# Substitutions in a minibinder against a bacterial DUF433 domain-containing protein

Target, a bacterial DUF433 domain-containing protein: MKYLHADPEIMGGVLVIRGTRIPIDTLLYRLKDGYTLEDLQTKWSYVGPETLRGAIQEALGVAIDVLNKNYAKGISQTQTSPR

Starting minibinder: SRREAIYEVLRINFGHLKGLEKKLGVPFDIDPTEPGAEEKAKKAIEKMIERAKEKIEEYKREGKPEQEILDLEILVDHLKDKKRPVEELYSLLQ

All structures and binding outcomes described here are computational predictions, and none was measured in an assay.

## Candidate 1: Glu68Ala

Glu68Ala, in the binder's third helix, left predicted binding essentially unchanged. Neither glutamate nor alanine made steady contact with the target, so the lost charge probably mattered little to recognition. Binder Leu70 came to rest against target Tyr46, without evident benefit. The starting design remained the baseline.

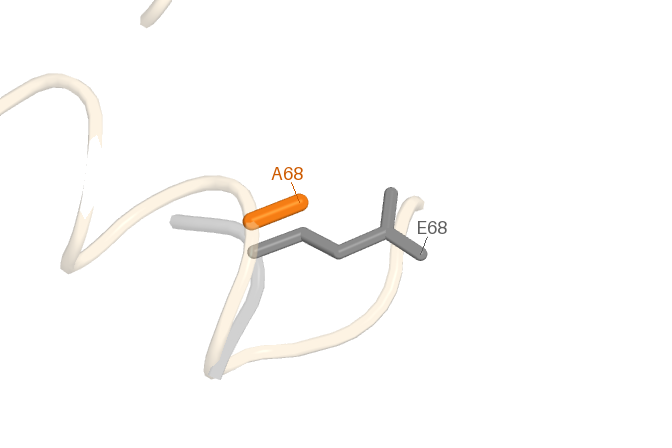
Glu68Ala, with no target residue near enough to draw; close-ups show the old side chain in gray, the new one in orange and target residues in blue. Only one of the repeated predictions is pictured each time, with dashes for its possible hydrogen bonds; some don't hold up in repeat predictions, and the text doesn't count them.

## Candidate 2: Leu20Phe

Leu20Phe, in the first helix, was computed to be unfavorable. Leucine had lain against Met11 and Gly12 in a target loop, whereas phenylalanine reached only Met11. A rigid ring may follow this loop less closely than a branched aliphatic chain. Binder Leu70 again met target Tyr46, but the substitution was not kept.

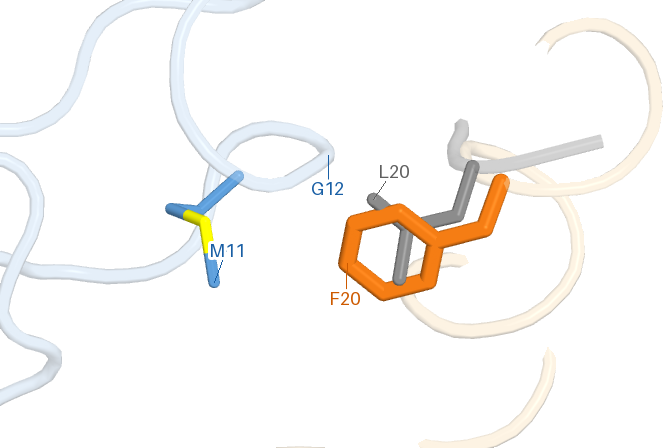
Leu20Phe beside target Met11 and Gly12.

## Candidate 3: Leu75Ile

With Leu75Ile in the third helix, the modelled interface deteriorated. Both isomers touched target Met11, and binder Ile74 now did so too, so the contacts alone did not explain the decline. Isoleucine branches nearer the backbone, which may have suited the helix or the local packing less well. Leu75 stayed.

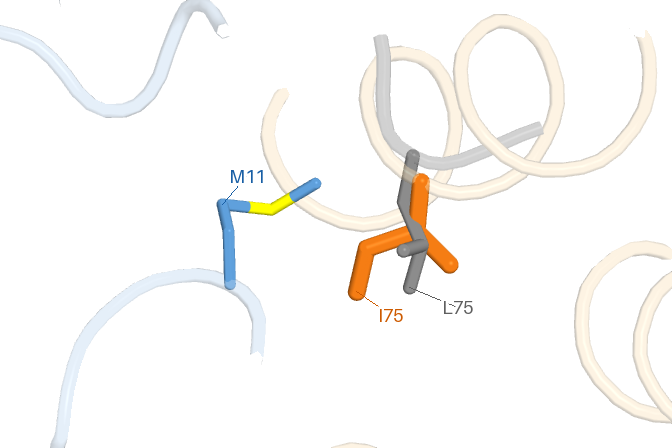
Leu75Ile next to target Met11.

## Candidate 4: Leu75Met and Asp81Thr

The third-helix pair Leu75Met and Asp81Thr underperformed in silico. Methionine preserved the contact with target Met11. Threonine still lay against target Tyr29 but could not maintain the aspartate's salt bridge to target Arg30.

Elsewhere, binder Asp77 paired with Arg30, binder Glu88 hydrogen-bonded to Tyr29, and binder Lys23 and Arg84 were no longer close to target Arg21 and Arg30, respectively. These apparent gains did not compensate. The cost could not be assigned to either substitution, and both were dropped.

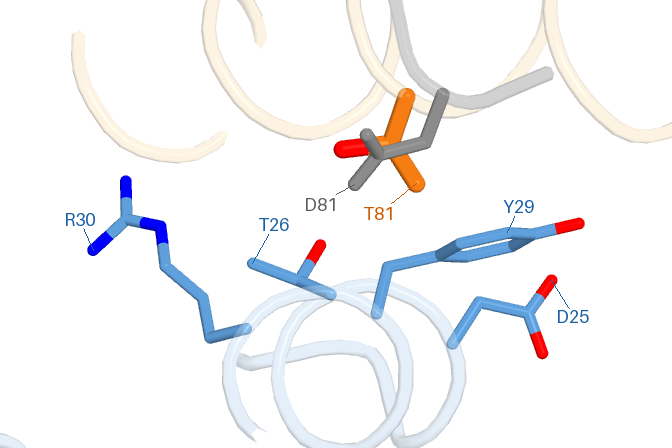
Asp81Thr among target Asp25, Thr26, Tyr29 and Arg30.

## Candidate 5: His16Tyr and Asp81Tyr

Combining His16Tyr in the first helix with Asp81Tyr in the third sharply reduced predicted binding. In the baseline, His16 touched target Val14, while Asp81 met Tyr29 and paired with Arg30. The altered binder could not be placed reliably, so its contacts were unknown. Replacing a small acid with a bulky ring was a plausible cause, though this pair could not establish it. Neither tyrosine was retained.

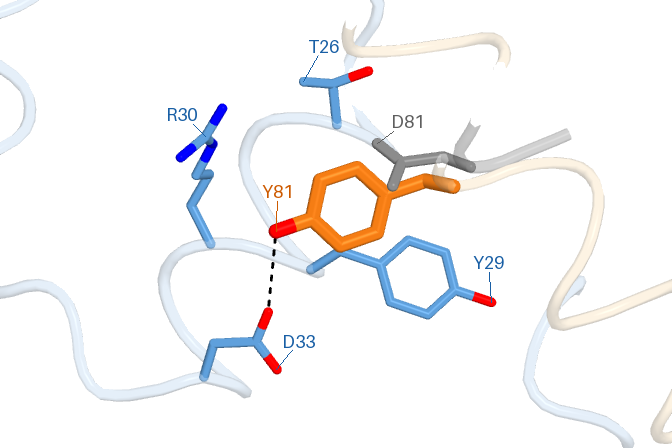
Asp81Tyr with target Thr26, Tyr29, Arg30 and Asp33.

## Candidate 6: Leu20Gln and Arg84His

Leu20Gln in the first helix and Arg84His in the third together performed about as well as the baseline in silico. Glutamine only grazed target Met11 and Gly12. Histidine kept a marginal contact with target Tyr29, giving up arginine's salt bridge to Asp33 but also its proximity to the positive Arg30 and Lys32.

Binder Gln67 gained contact with target Tyr46, while binder Pro85 left Tyr29. Gains and losses may have cancelled, and the baseline stood.

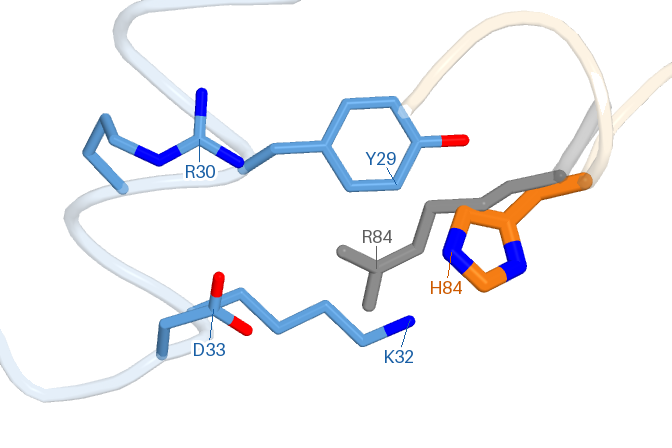
Arg84His near target Tyr29, Arg30, Lys32 and Asp33.

## Candidate 7: Asp81Val

On its own, Asp81Val was computed to be strongly unfavorable, and it was discarded. No dependable binding arrangement emerged. Valine could not reproduce the salt bridge to target Arg30, which suggested that this third-helix acid helped to position the binder. The threonine-bearing candidate had lost that bridge at less cost, perhaps because threonine is polar or because binder Asp77 had stepped in.

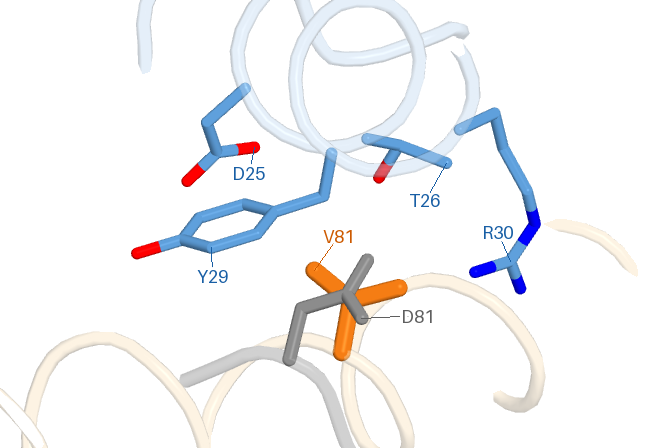
Asp81Val facing target Asp25, Thr26, Tyr29 and Arg30.

## Candidate 8: Ile12Thr

Ile12Thr, in the first helix, improved predicted binding. Neither residue touched the target consistently, but binder His78, on the third helix, gained hydrogen bonds to target Asp25 and Thr26. The smaller, more polar side chain may have let the helices settle differently, although the contacts did not reveal how. This candidate became the baseline.

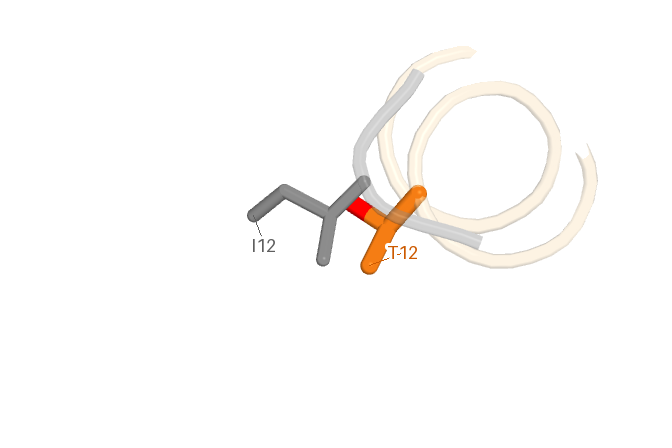
Ile12Thr, with no target residue close enough to be shown.

## Candidate 9: Leu20Arg

The modelled interface deteriorated severely with Leu20Arg. The first-helix leucine had covered target Met11 and Gly12, and with arginine the binder's placement became uncertain. A long, charged side chain probably suited this uncharged patch poorly, and nearby target Arg21 may have repelled it. The baseline kept Leu20.

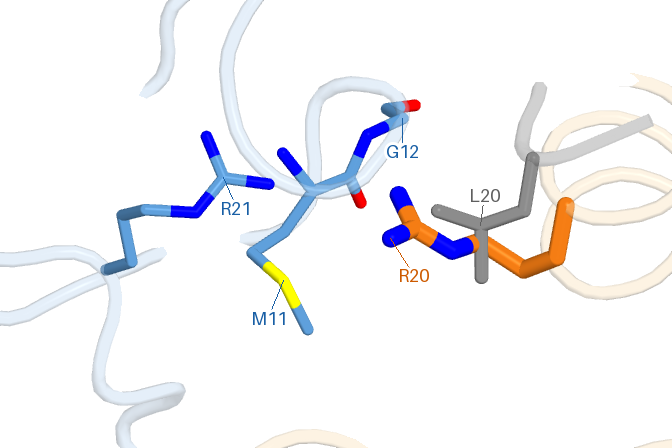
Leu20Arg alongside target Met11, Gly12 and Arg21.

## Candidate 10: Arg84Met

Arg84Met, in the third helix, made no appreciable difference to predicted binding. Methionine maintained the contact with target Tyr29 while shedding both the attraction to Asp33 and the likely repulsion from Arg30 and Lys32. Binder His78 also lost its hydrogen bonds to target Asp25 and Thr26. As with histidine earlier, the result suggested that a charge offered little net benefit amid these mixed charges. Arg84 remained.

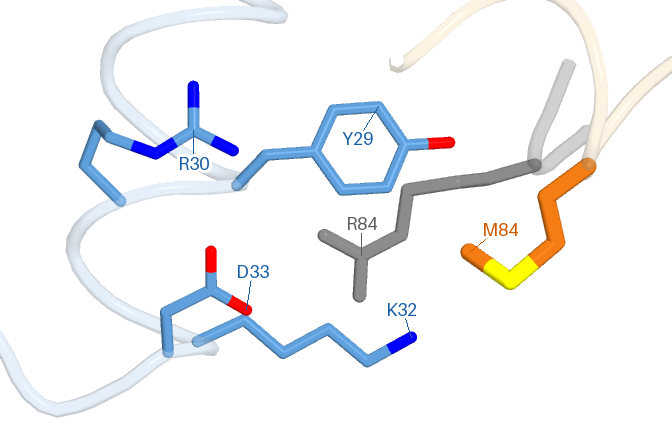
Arg84Met among target Tyr29, Arg30, Lys32 and Asp33.

## Candidate 11: Gln67Glu

Gln67Glu, in the third helix, underperformed by a wide margin in silico. Glutamine had brushed target Tyr46, whereas glutamate had no stable partner. Binder Asp71 gained a salt bridge to target Arg21, but His78 lost its hydrogen bonds to target Asp25 and Thr26.

Those bonds had also vanished harmlessly with Arg84Met, so their loss was an incomplete explanation. An unpaired charge at the edge of the interface may have been costly. The substitution was not adopted.

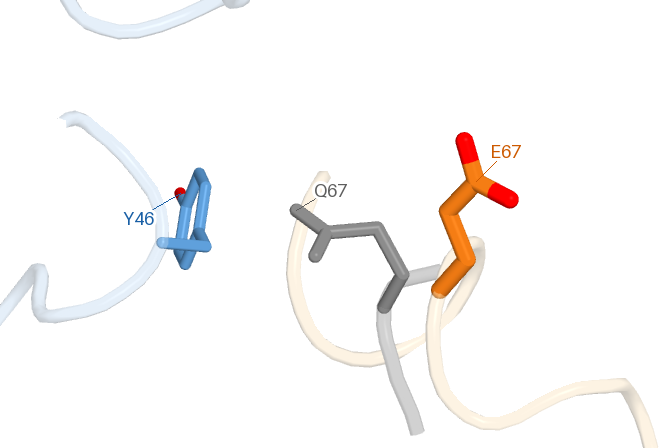
Gln67Glu near target Tyr46.

## Candidate 12: Leu70Ile and Asp81Glu

Leu70Ile and Asp81Glu, both in the third helix, were together computed to be highly unfavorable. In the baseline, Leu70 rested on target Tyr46 and Asp81 engaged Tyr29 and Arg30. The new complex was too uncertain for contacts to be assigned. Both substitutions conserved chemical character, which pointed to geometry as the difficulty without identifying the position responsible. The pair was set aside.

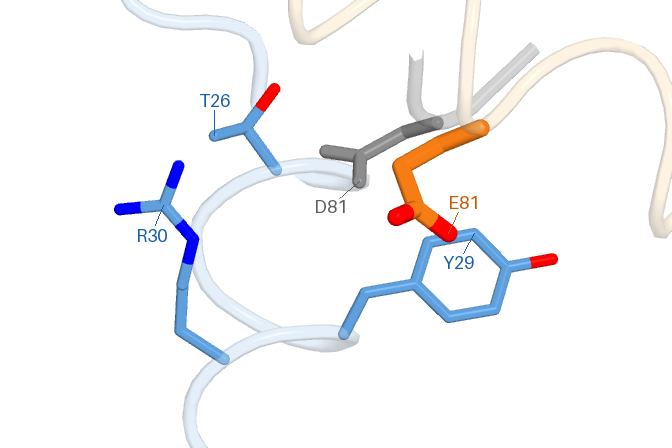
Asp81Glu with target Thr26, Tyr29 and Arg30.

## Candidate 13: Asp81Glu and Arg84Ser

Predicted binding fell steeply when Asp81Glu was paired with Arg84Ser, one helical turn away. The original residues had both touched target Tyr29 and formed salt bridges to Arg30 and Asp33, respectively, but no trustworthy arrangement was found for their replacements.

Position 84 had tolerated other side chains, and glutamate at 81 was common to this candidate and the previous one. Its extra methylene may have misplaced the carboxylate, though it was never tested alone. The baseline was unchanged.

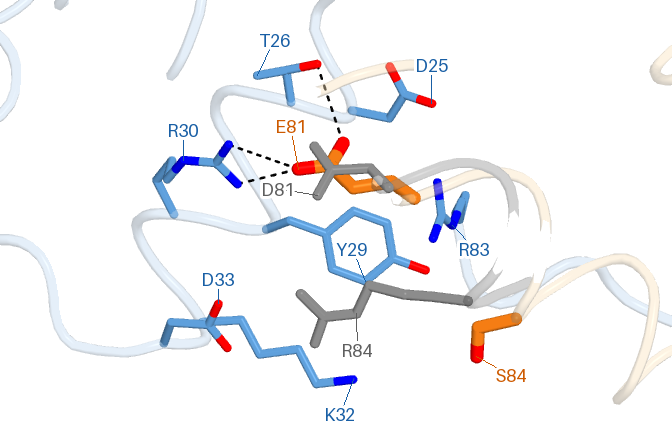
Asp81Glu and Arg84Ser opposite target Asp25, Thr26, Tyr29, Arg30, Lys32, Asp33 and Arg83.

## Candidate 14: His16Tyr and Ile74Val

With His16Tyr in the first helix and Ile74Val in the third, the modelled interface was about as good as before. Tyrosine still touched target Val14, and valine still touched Ile22. Binder Leu20 lost contact with target Met11 and Gly12, and Leu75 with Met11, at no evident net cost.

The tolerance of Tyr16 here made Asp81Tyr the likelier source of the decline in candidate 5. Neither substitution was carried forward.

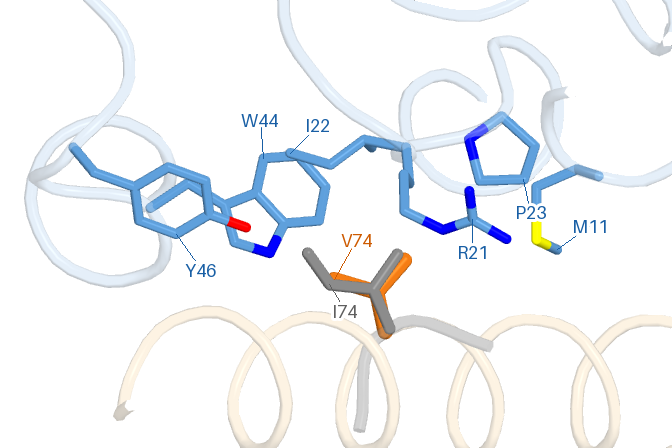
Ile74Val amid target Met11, Arg21, Ile22, Pro23, Trp44 and Tyr46.

## Candidate 15: Arg2Gln and Leu75Val

Arg2Gln, near the start of the first helix, and Leu75Val, in the third, together reduced predicted binding. Position 2 had no steady target contact in either form. Valine still reached target Met11, but binder His78 lost its hydrogen bonds to Asp25 and Thr26.

Every candidate that replaced Leu75 had declined, suggesting that leucine's shape mattered, although only isoleucine was tested alone. Both substitutions were dropped.

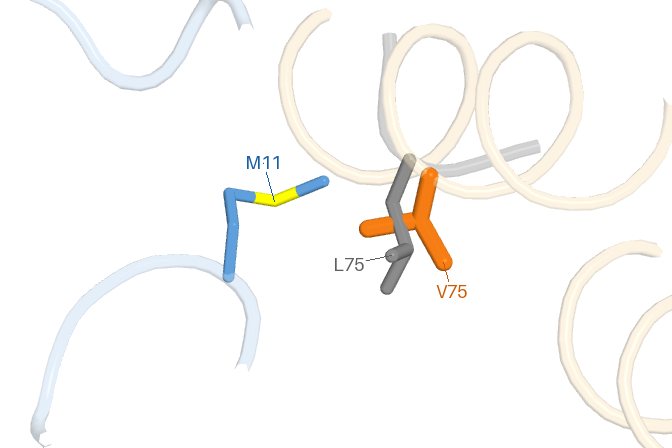
Leu75Val beside target Met11.

## Candidate 16: Gly19Tyr

Gly19Tyr, in the first helix, underperformed the baseline in silico. Glycine had only skimmed target Gly12, while tyrosine lay against both Met11 and Gly12. At the same time, binder Leu20 lost Gly12 and binder His78 lost target Val14. The ring appeared to make its contacts at the expense of existing ones, perhaps by pushing the loop away. Gly19 was kept.

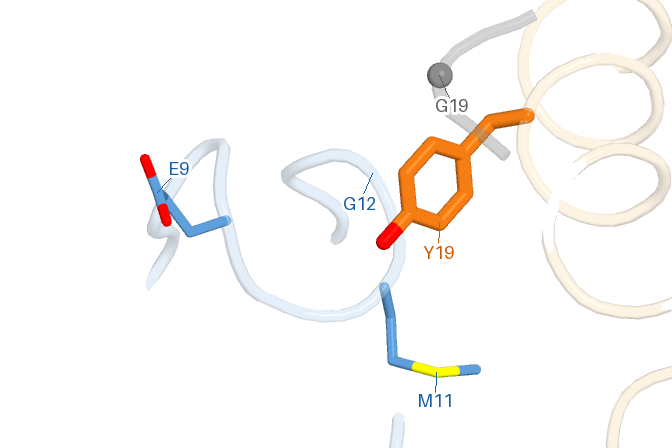
Gly19Tyr near target Glu9, Met11 and Gly12.

## Candidate 17: Pro85Phe

Pro85Phe, in the third helix, was computed to be favorable. The contacts did not account for this: phenylalanine touched target Tyr29 more lightly than proline had, and binder His78 lost its hydrogen bond to target Thr26. Proline lacks the backbone NH that normally hydrogen-bonds within a helix, so its removal may have benefited the binder's own structure. Phe85 joined Thr12 in the baseline.

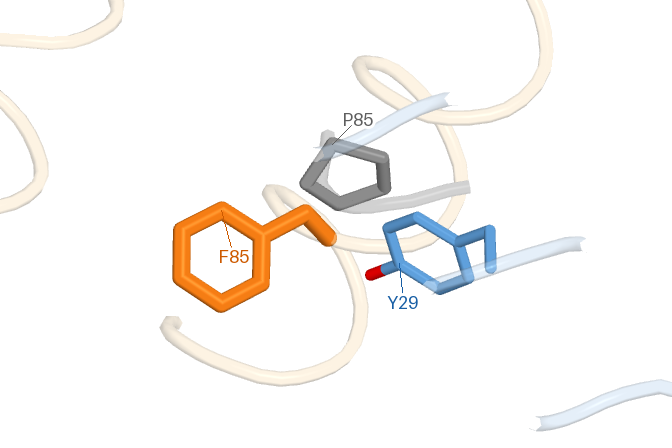
Pro85Phe next to target Tyr29.

## Candidate 18: Leu20Gln and Ile74Gln

Leu20Gln in the first helix and Ile74Gln in the third greatly reduced predicted binding. Gln20 exchanged leucine's packing against target Met11 and Gly12 for a hydrogen bond to the Met11 backbone. Gln74 kept the contact with target Ile22, added Pro23 and hydrogen-bonded to Thr26.

The new bonds may not have repaid the cost of removing water from the amides in largely nonpolar surroundings. Gln20 had been tolerated in candidate 6, which cast suspicion on Gln74 or the combination. Neither was retained.

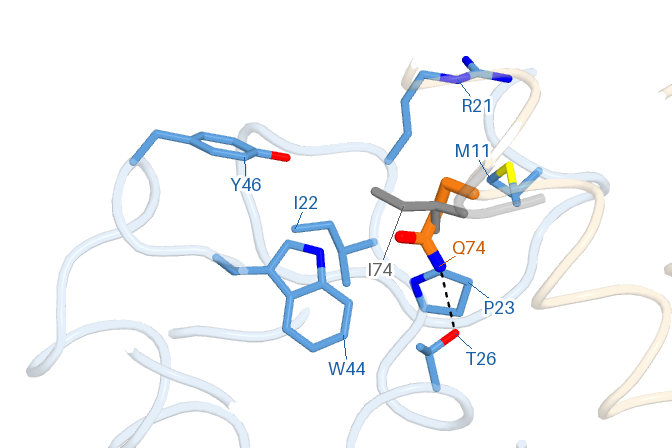
Ile74Gln surrounded by target Met11, Arg21, Ile22, Pro23, Thr26, Trp44 and Tyr46.

## Candidate 19: Leu70Ile and Asp77Glu

The third-helix pair Leu70Ile and Asp77Glu outperformed the baseline in silico. Isoleucine preserved the contact with target Tyr46. Asp77 had only just reached target Thr26, Arg30 and Lys43, whereas glutamate lay against Thr26 and Arg30 and formed salt bridges to Arg30 and Lys43. Binder Phe85 also gained contact with target Arg83.

Glutamate's longer reach was a plausible explanation, although neither substitution was isolated. The tolerance of Ile70 further implicated Asp81Glu in candidate 12. Both substitutions were carried forward.

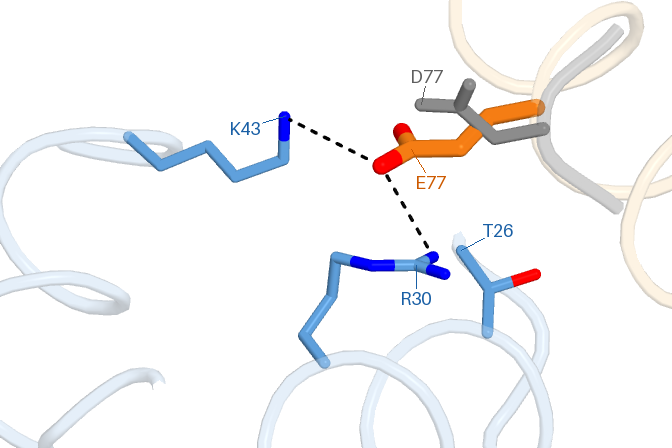
Asp77Glu with target Thr26, Arg30 and Lys43.

## The final design

Candidate 19 was the best design overall, carrying Ile12Thr, Leu70Ile, Asp77Glu and Pro85Phe. Its interface was modelled with confidence, and its predicted binding was far better than that of the starting design. Binder His78 was hydrogen-bonded to both target Asp25 and Thr26, and binder Val9 touched target Thr80.

Final minibinder: SRREAIYEVLRTNFGHLKGLEKKLGVPFDIDPTEPGAEEKAKKAIEKMIERAKEKIEEYKREGKPEQEIIDLEILVEHLKDKKRFVEELYSLLQ

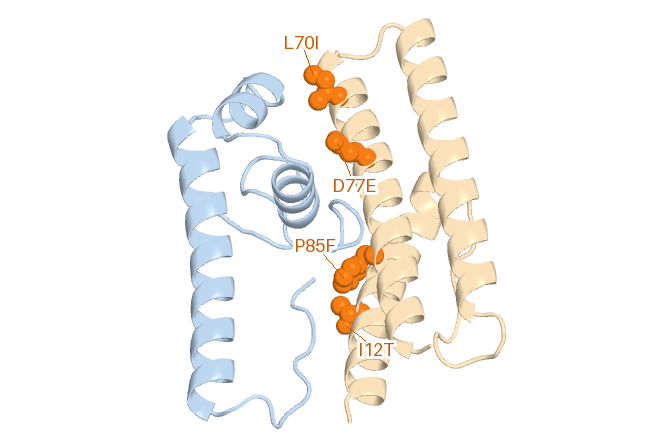
The whole final complex, with the target in pale blue, the binder in pale orange and side chains that differ from the start as orange spheres.

## What the predictions favor for this target

The predictions favored well-placed acids facing the target's Arg30 and Lys43. Binder position 81 did best as aspartate, since every candidate replacing it declined, including those with glutamate. At position 77, the longer glutamate reached both basic residues.

Against the target's loops, the predictions favored aliphatic side chains: leucine at binder positions 20 and 75 against Met11, isoleucine or possibly valine at 74 against Ile22, and isoleucine or leucine at 70 against Tyr46. His78, never substituted, linked target Met11, Val14 and Pro23 with the polar Asp25 and Thr26. Threonine at 12 and phenylalanine at 85 were preferred, perhaps for indirect reasons, while positions 16, 68 and 84 showed some latitude.

The predictions argued against aromatic bulk at 19 or 20, arginine at 20, glutamate at 67 and glutamines at both 20 and 74. Added contacts were no guarantee of better predicted binding, which seemed to depend more on matching each side chain's length, shape and charge to its site.